Fitting an antibody to a helical surface of a DinB family protein

A surface that mixes small hydrophobic side chains with polar and charged ones poses a chemical problem: a binder must cover the nonpolar parts closely while leaving each charge either a partner or access to water. The target here, a DinB family protein from Kickxellaceae, presents such a surface on its helices and nearby loops. The binder is an antibody Fv.

Target sequence: MDAKLHSLFDSTADQLTELSKTISTLTDVKYTSESHALPGSTIGKHVRHILDHFSLLFSALAVDPHPTVSYSRRERNSFAQDSVAGGVASIEAMAQTARDLRDQPNAHSTDPITISDTMPGGNDEQFMSTLGRELWFCTHHMIHHNAIIASLMHEFGLHPPTQFAYAPSTIKHKPQ

Starting design: VH: EVTLKESGPALVKPTQTLTLTCTFSGFSLNEAGVGVGWIRQPPGKALEWLANIYWDDEKKYNPSLKNRLTISKDTSKNQVVLTMTNMDPVDTATYYCARLKEGILDVWGQGTMVTVSS VL: DIQMTQSPSSLSASVGDRVTITCLASEDISYGLAWYQQKPGKAPKLLIYAVKKLQSGVPSRFSGSGSGTDYTLTISSLQPEDFATYYCQQFKSTPWTFGGGTKVEIK

This is the structural model for those sequences.
């Protein structure tokens, strides 16, 4: 495994573990409470969105080293969305899967991955990508959702860890 | 170090009420996300979950036993109390308390054997 | 209630053997699964939670896998201290339920 891919899996596992620790102190009421500013948005829904991306990537890798992955498909993990215990269990399982994949000897960040997504208007399109790029994408997708989770926690009078939702140590936040 | 210890009578007569106390150290029910659960195991048989209590005083009971169980806590004493009414010989078991953290029972007490017999 | 069916109910094995224990949930439990080890006269000890997460101090010869309704505990090379009864437990829905146990005995 190349050093870049190894670092990406390490970062993935570490950020998932941080998310698990952050939500583990919430009540189910706060976890499922809707945002005042954005009706229908809950901490639990953002956790499920994070998990959906990793689950789709990792499960495809388990059966094909050069898979086709569709992030527009939806997982049915209501346990993770609707309860803190479910969120923690799913996040910890995902973090361990990332560590298991990190420890595999044969993967490269340049390994081809095909992305199949449903475009606006309902058509499916395919895009060429790589394992490293998609793992990076899933990690950045998580950072965006973590920022929303932190905002929801502040809305509910809670205090997330000060560096929760920050990009890895080289980048504090993305330019907009 | 996290420890839990169950205390209560070793022998109870049928129809009596059982009261068990879990005394713990190394954690507090002031900690968000933490709780204590009760589990029993009849001799030679599988484990059966009874009840949970959480730091915020939320309680969950096994529905098959809900009318017989009451769980409470005294956070200042680091204690959780379980009462079970109308004891029957089939309730003979080892009773455990355990710390609930992140939705799991991660540290268990040693257990206390309760025999229900005339 | 979610029923947890554990198999086998008992097995005999030698030191160094690979041991596999299965646990079937009657409905999807979405990673809400833990594994416990219990020795005679002792309290259960948490081994694995969230399917794959080893509890601190648990040897790496223990591993978990599975999803949905089908879950597995594996001991890659059985050691003398591993002869015990193993239980799975779901924590997705109350009542929380345990498997019937698998007794691992010396051959």
């Amino acid at each position: 495994m190349d050093a870049k891919l190894h670092s990406l899996f390490d970062s993935t596992a570490d950020q998932l573990t941080e998310l698990s620790k952050t939500i583990s102190t919430l009540t189910d009421v706060k976890y499922t409470s809707e945002s005042h500013a954005l009706p229908g948005s809950t901490i639990g829904k953002h956790v499920r969105h994070i998990l959906d991306h990793f689950s789709l990537l990792f499960s495809a890798l388990a059966v094909d080293p050069h898979p086709t992955v569709s992030y527009s498909r939806r997982e049915r993990n209501s346990f993770a969305q609707d309860s803190v215990a479910g969120g923690v269990a799913s996040i910890e399982a995902m973090a361990q899967t990332a560590r298991d994949l990190r420890d595999q000897p044969n993967a490269h960040s340049t390994d081809p991955i095909t992305i199949s997504d449903t475009m606006p208007g309902g058509n499916d399109e395919q895009f060429m990508s790589t394992l490293g790029r998609e793992l990076w994408f899933c990690t950045h997708h998580m950072i965006h959702h973590n920022a929303i989770i932190a905002s929801l926690m502040h809305e509910f009078g809670l205090h997330p860890p000060t560096q929760f939702a920050y990009a890895p140590s080289t980048i504090k936040h993305k330019p907009q | 170090e996290v420890t839990l210890k169950e205390s209560g009578p070793a022998l109870v007569k049928p129809t009596q009420t059982l009261t068990l106390t879990c005394t713990f150290s190394g954690f507090s029910l002031n900690e968000a996300g933490v709780g204590v659960g009760w589990i029993r195991q009849p001799p030679g048989k599988a484990l059966e979950w009874l009840a949970n209590i959480y730091w915020d005083d939320e309680k969950k009971y096994n529905p098959s036993l809900k009318n017989r169980l009451t769980i409470s806590k005294d956070t200042s004493k680091n204690q959780v109390v379980l009462t079970m009414t109308n004891m029957d010989p089939v309730d003979t078991a080892t009773y455990y308390c355990a710390r609930l953290k992140e939705g799991i029972l991660d540290v268990w007490g040693q257990g206390t054997m309760v025999t229900v017999s005339s | 209630d979610i029923q947890m069916t554990q198999s086998p109910s008992s097995l005999s094995a030698s030191v160094g053997d690979r041991v596999t224990i299965t646990c079937l949930a009657s409905e999807d439990i979405s990673y809400g699964l833990a594994w416990y080890q219990q020795k005679p006269g002792k309290a259960p000890k948490l081994l694995i939670y969230a399917v794959k997460k080893l509890q601190s101090g648990v040897p790496s010869r223990f591993s978990g896998s599975g999803s949905g309704t089908d879950y597995t505990l594996t001991i890659s090379s059985l050691q003398p201290e591993d002869f015990a009864t193993y239980y799975c437990q779901q924590f997705k829905s109350t009542p929380w339920t345990f498997g019937g146990g698998t007794k691992v005995e010396i051959k």

All structures and binding effects described here come from computation, and none is measured. Binder residues are marked VH or VL and numbered sequentially along each chain, and unmarked residues belong to the target. Each round edits the best design so far, the incumbent, and is judged against it.

VL Lys92, in CDR-L3, rests against target Phe79. What does K92I do?

The edit is predicted to destabilize the complex severely. The variant cannot be placed reliably on the target, so its contacts offer no explanation. The starting design remains the incumbent.

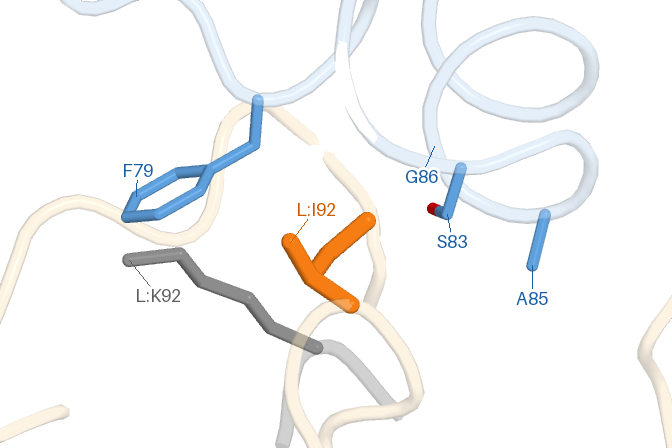
VL K92I is shown near target Phe79 and Ala85, with the old side chain gray, the new one orange and the target's residues blue. In every panel, a dashed line is a polar contact in that particular model; some don't hold up in repeat predictions, and the text doesn't count them.

In CDR-L2, VL Lys52 touches target Gln96, hydrogen-bonds to Thr97 and forms a salt bridge with Asp100. How does K52S fare?

This variant is predicted to bind worse and is dropped. Serine only grazes Gln96, and both polar interactions disappear. It is probably too short to reach this stretch of helix.

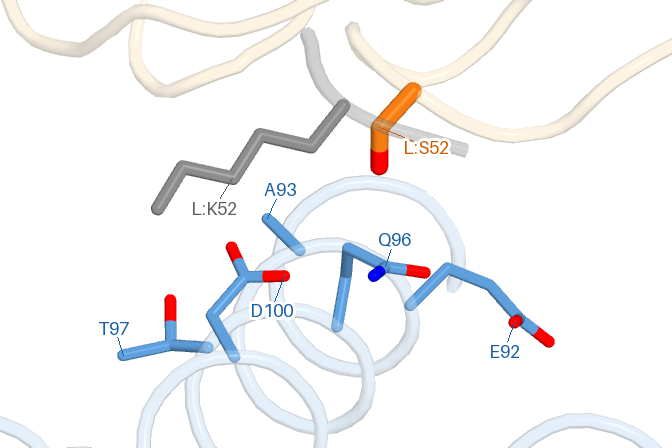
VL K52S is shown with target Gln96, Thr97 and Asp100.

VL Phe91, in CDR-L3, lies against target Phe79 and Ala89. What follows when F91Y adds a hydroxyl to its ring?

Predicted binding is far worse, so phenylalanine stays. No dependable pose emerges, but one possibility is that these nonpolar neighbours offer the hydroxyl neither room nor a hydrogen-bond partner.

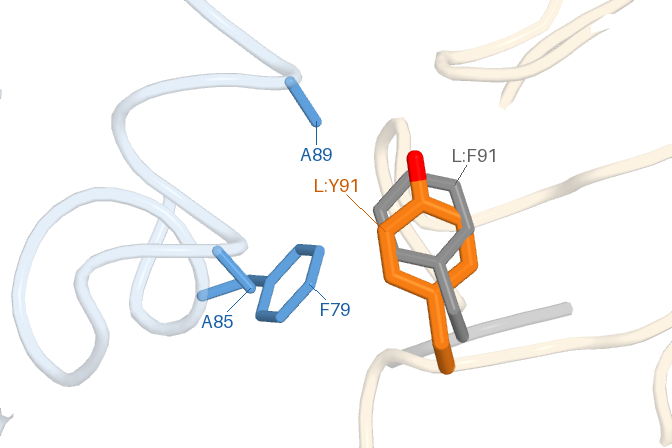
VL F91Y appears beside target Phe79, Ala85 and Ala89.

VL Gly32, in CDR-L1, makes only glancing contact with target Phe79. What is the effect of G32E?

A large destabilization is predicted, and the edit is discarded. The variant's placement is uncertain, so the cause can only be inferred: there may be no space for a side chain, or the loop may need glycine's backbone freedom.

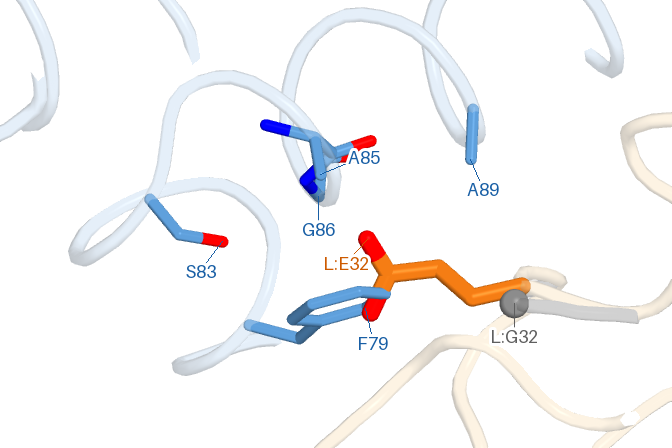
VL G32E is laid onto the earlier design's pose, near target Phe79, Ala85 and Gly86.

VH Glu102, in CDR-H3, contacts target Ser24 and sits near the likewise negative Glu92. How does the complex respond to E102V?

The edit is predicted to stabilize it greatly, and this variant becomes the incumbent. Valine keeps the Ser24 contact and also nestles against target Val84, Ala85 and Val88. The gain likely combines relief of charge repulsion with coverage of a hydrophobic patch.

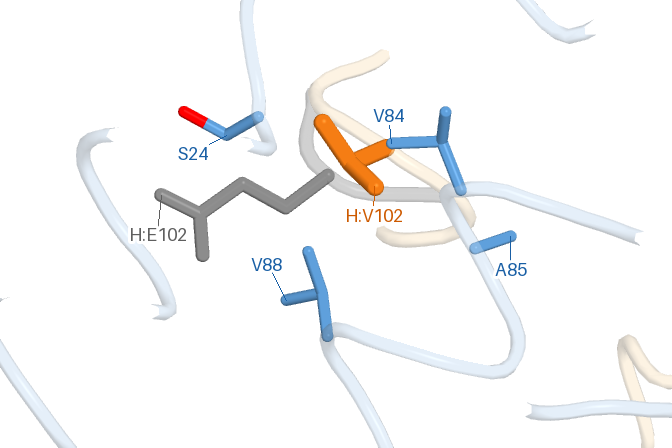
VH E102V is shown among target Ser24, Val84, Ala85 and Val88.

VL Ala50, in CDR-L2, meets target Ala89. What comes of enlarging it with A50I?

The variant is predicted to bind far worse and is set aside. Isoleucine touches Ala89 and Glu92, but VL Tyr31 loses its contacts with Ala89 and Ser90, and VH Glu58 comes near the similarly charged target Asp28. The added bulk seems to shift the binder, trading a local contact for a poorer fit elsewhere.

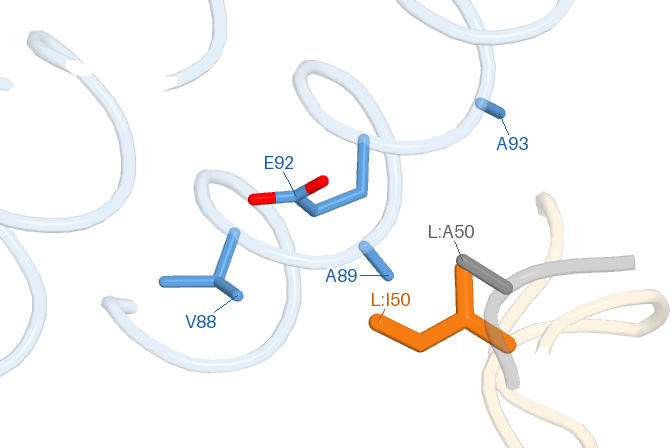
VL A50I appears with target Val88, Ala89, Glu92 and Ala93.

VL Lys53, in CDR-L2, forms a salt bridge with target Glu92 in the starting design, while in the incumbent it lies near the positive Arg99. What does K53V bring?

Predicted binding is far better, and the edit joins VH E102V in the incumbent. Valine rests against Glu92. Removing the repulsion from Arg99 probably helps, and a compact nonpolar group may fit along the carbon portion of the glutamate.

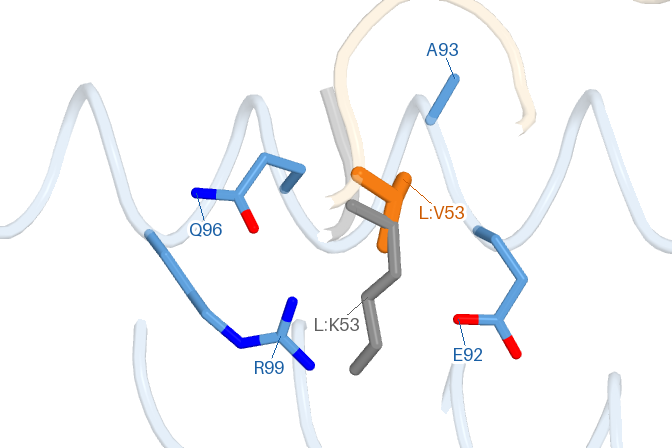
VL K53V is shown near target Glu92, Gln96 and Arg99.

VL Lys52 now lies along target Ala93, Gln96 and Thr97, retaining its hydrogen bond to Thr97 and salt bridge with Asp100. How does K52Q compare?

Predicted binding is about the same, and lysine is kept. Glutamine lacks the salt bridge but touches Ala93 and Gln96, and it hydrogen-bonds to Thr97 and the Ala93 backbone. Read alongside the serine round, this suggests that reach and hydrogen bonding can stand in for the charge.

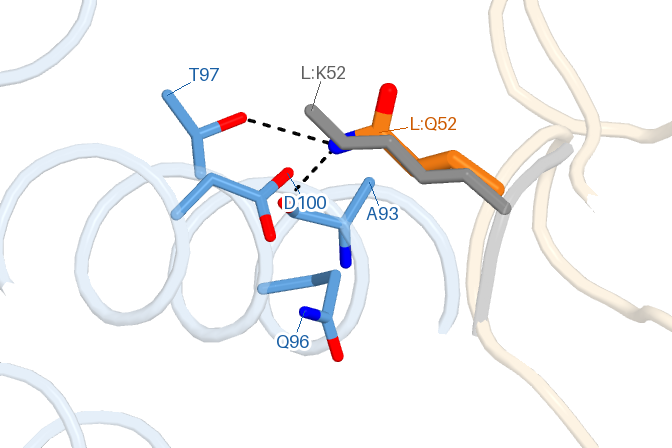
VL K52Q appears beside target Ala93, Gln96, Thr97 and Asp100.

VL Tyr49, a framework residue, leans on target Glu92. What happens with Y49N?

The computed stability is essentially unchanged, and the incumbent stands. Asparagine makes no consistent contact with the target, which suggests that the tyrosine's contact contributes little.

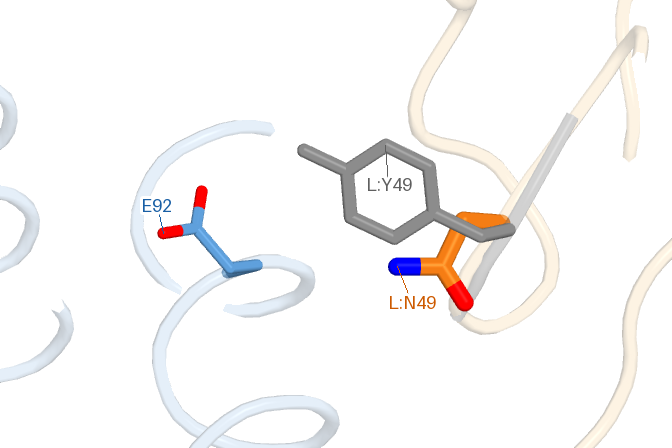
VL Y49N is shown with target Glu92.

What if G32W puts an aromatic ring at VL Gly32, the CDR-L1 residue that just brushes target Phe79?

This variant is predicted to bind far worse and is rejected. It yields no trustworthy pose, and so no evidence of ring stacking. As with glutamate, crowding or a distorted loop is a plausible cause.

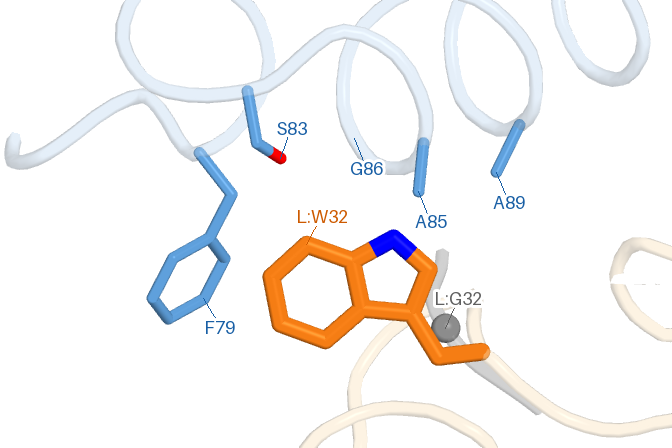
VL G32W appears near target Phe79, Ala85, Gly86 and Ala89.

How does G32F, with a smaller ring, fare at the same VL glycine beside target Phe79?

It too is predicted to destabilize the complex greatly, and glycine remains. The binding geometry is again unresolved. Since acidic and aromatic replacements fare alike, the likely problem is added bulk or the loss of glycine itself.

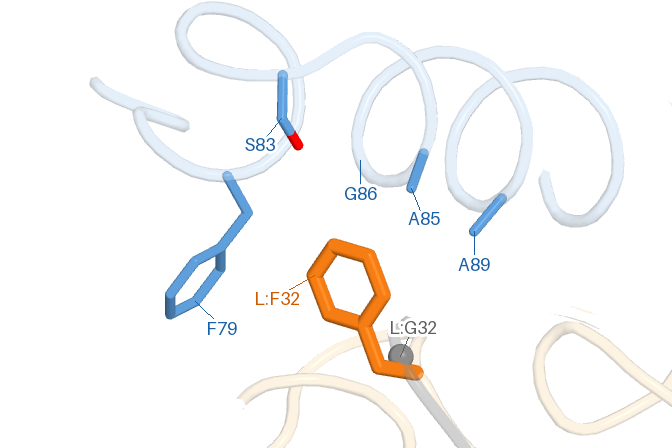
VL G32F is shown near target Phe79, Ala85, Gly86 and Ala89.

VH Val102, in CDR-H3, contacts target Ser24, Val84, Ala85 and Val88. What does V102H change?

Predicted binding stays about level, so valine is carried forward. Histidine touches Ser24, Val84 and Ala85 and hydrogen-bonds to the Ser24 backbone, but gives up Val88. Elsewhere, VH Asp56 gains contact with Thr27, while VL Lys52 loses its salt bridge with Asp100. These changes may offset one another, and both valine and histidine avoid the original negative charge.

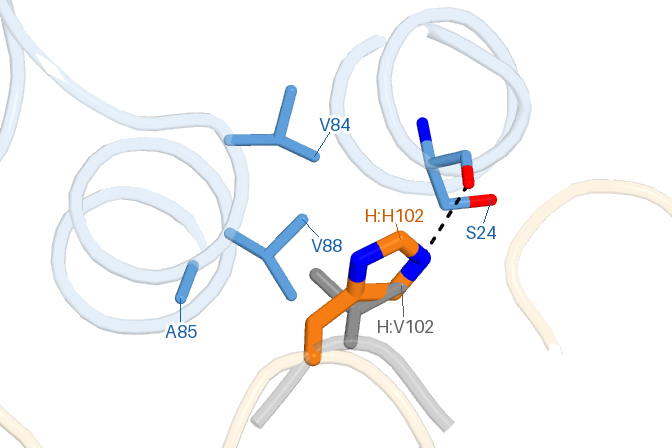
VH V102H appears among target Ser24, Val84, Ala85 and Val88.

VH Gly33, in CDR-H1, skims target Ser24 and Thr25. What results from G33L?

The edit is predicted to destabilize the complex and is not kept. Leucine contacts the target from Ser24 through Thr27, but VH Ala32 loses Thr25, and VH Val102 loses Ser24 and Ala85. The new side chain appears to prop its neighbours away from the surface.

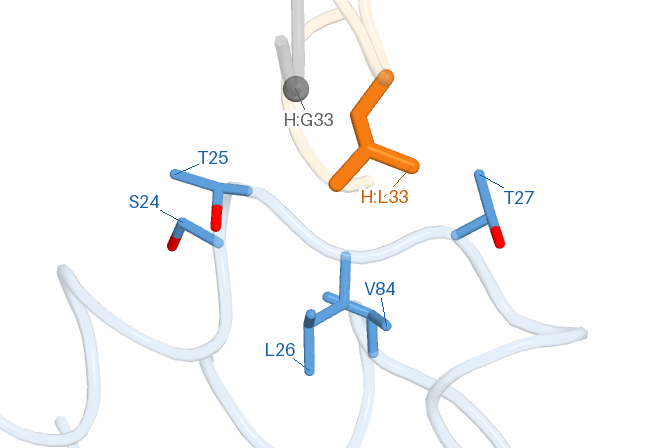
VH G33L is shown with target Ser24, Thr25, Leu26 and Thr27.

VH Lys60, in CDR-H2, is just within reach of target Asp28. How does K60R perform?

The variant is predicted to bind about as well as the incumbent, which is retained. Arginine's contact with Asp28 is similarly faint, so exchanging one positive group for another probably matters little at this edge.

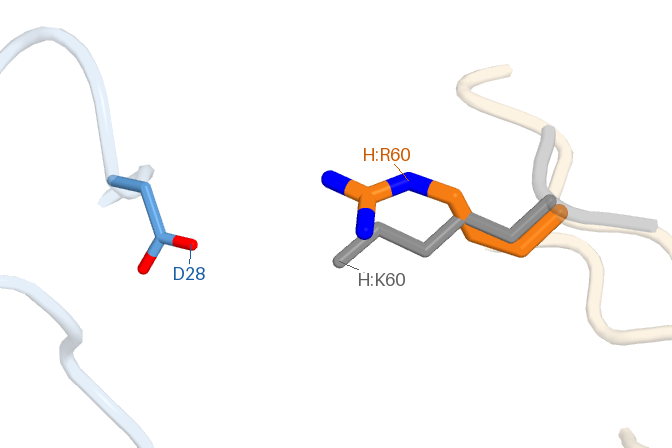
VH K60R appears beside target Asp28.

VL Tyr31, in CDR-L1, covers target Ala89, Ser90 and Ala93. What is the effect of Y31R?

Far worse binding is predicted, and tyrosine stays. Arginine keeps only a light touch on Ala89, although VL Phe91 gains contact with Ala85. A broad ring likely covers these small helical side chains better than a flexible, charged chain can.

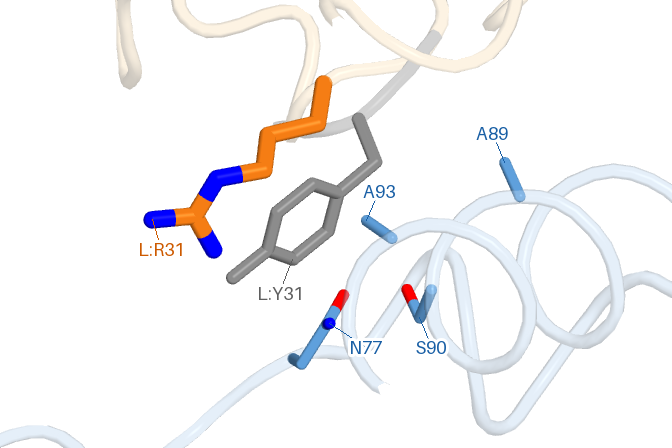
VL Y31R is shown with target Asn77, Ala89, Ser90 and Ala93.

VH Ala32, in CDR-H1, sits against target Thr25. What does A32L do?

No appreciable change in stability is predicted, and alanine is retained. Leucine still contacts only Thr25, so its extra carbons apparently find little more to cover.

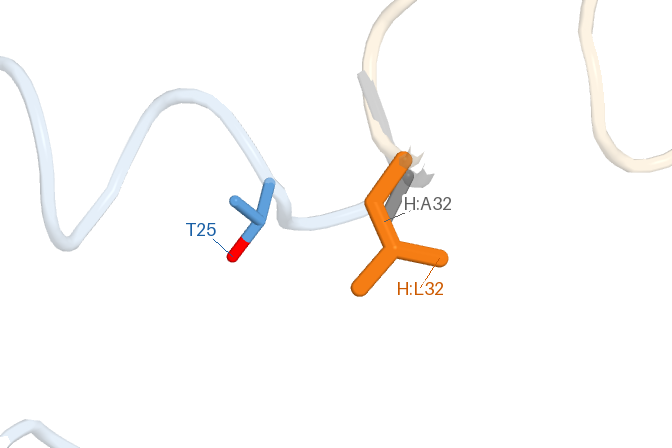
VH A32L appears next to target Thr25.

The best design overall carries VH E102V + VL K53V. It is predicted to bind far better than the starting design, and its interface is modelled with confidence.

Final design: VH: EVTLKESGPALVKPTQTLTLTCTFSGFSLNEAGVGVGWIRQPPGKALEWLANIYWDDEKKYNPSLKNRLTISKDTSKNQVVLTMTNMDPVDTATYYCARLKVGILDVWGQGTMVTVSS VL: DIQMTQSPSSLSASVGDRVTITCLASEDISYGLAWYQQKPGKAPKLLIYAVKVLQSGVPSRFSGSGSGTDYTLTISSLQPEDFATYYCQQFKSTPWTFGGGTKVEIK

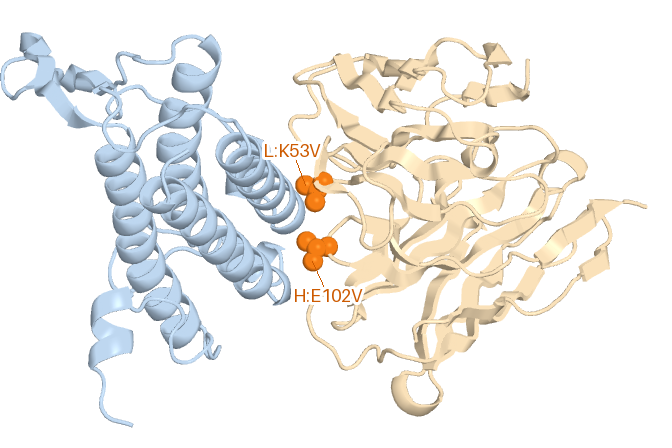
The whole final complex is shown with the target pale blue, the binder pale orange and the side chains changed by VH E102V + VL K53V as orange spheres.

The predictions favor a binder that fits the target's helical face closely without bringing like charges together. At VH 102, valine or histidine suits the patch around target Val84 and Ala85, whereas glutamate sits unfavorably near Glu92. At VL 53, valine against Glu92 is preferred to lysine near Arg99. VL 52 calls for a long hydrogen-bonding side chain, lysine or glutamine, that reaches Thr97.

They also favor keeping VL Tyr31 over target Ala89, Ser90 and Ala93, VL Phe91 against Phe79 and Ala89, and VL Lys92 beside Phe79, though each of these preferences rests on a single replacement. VL 49, VH 32 and VH 60 tolerate the edits tried without a predicted gain. Added bulk is best avoided at VL Gly32, VL Ala50 and VH Gly33. At the latter two, a larger side chain gains modelled contacts of its own while other binder residues lose theirs.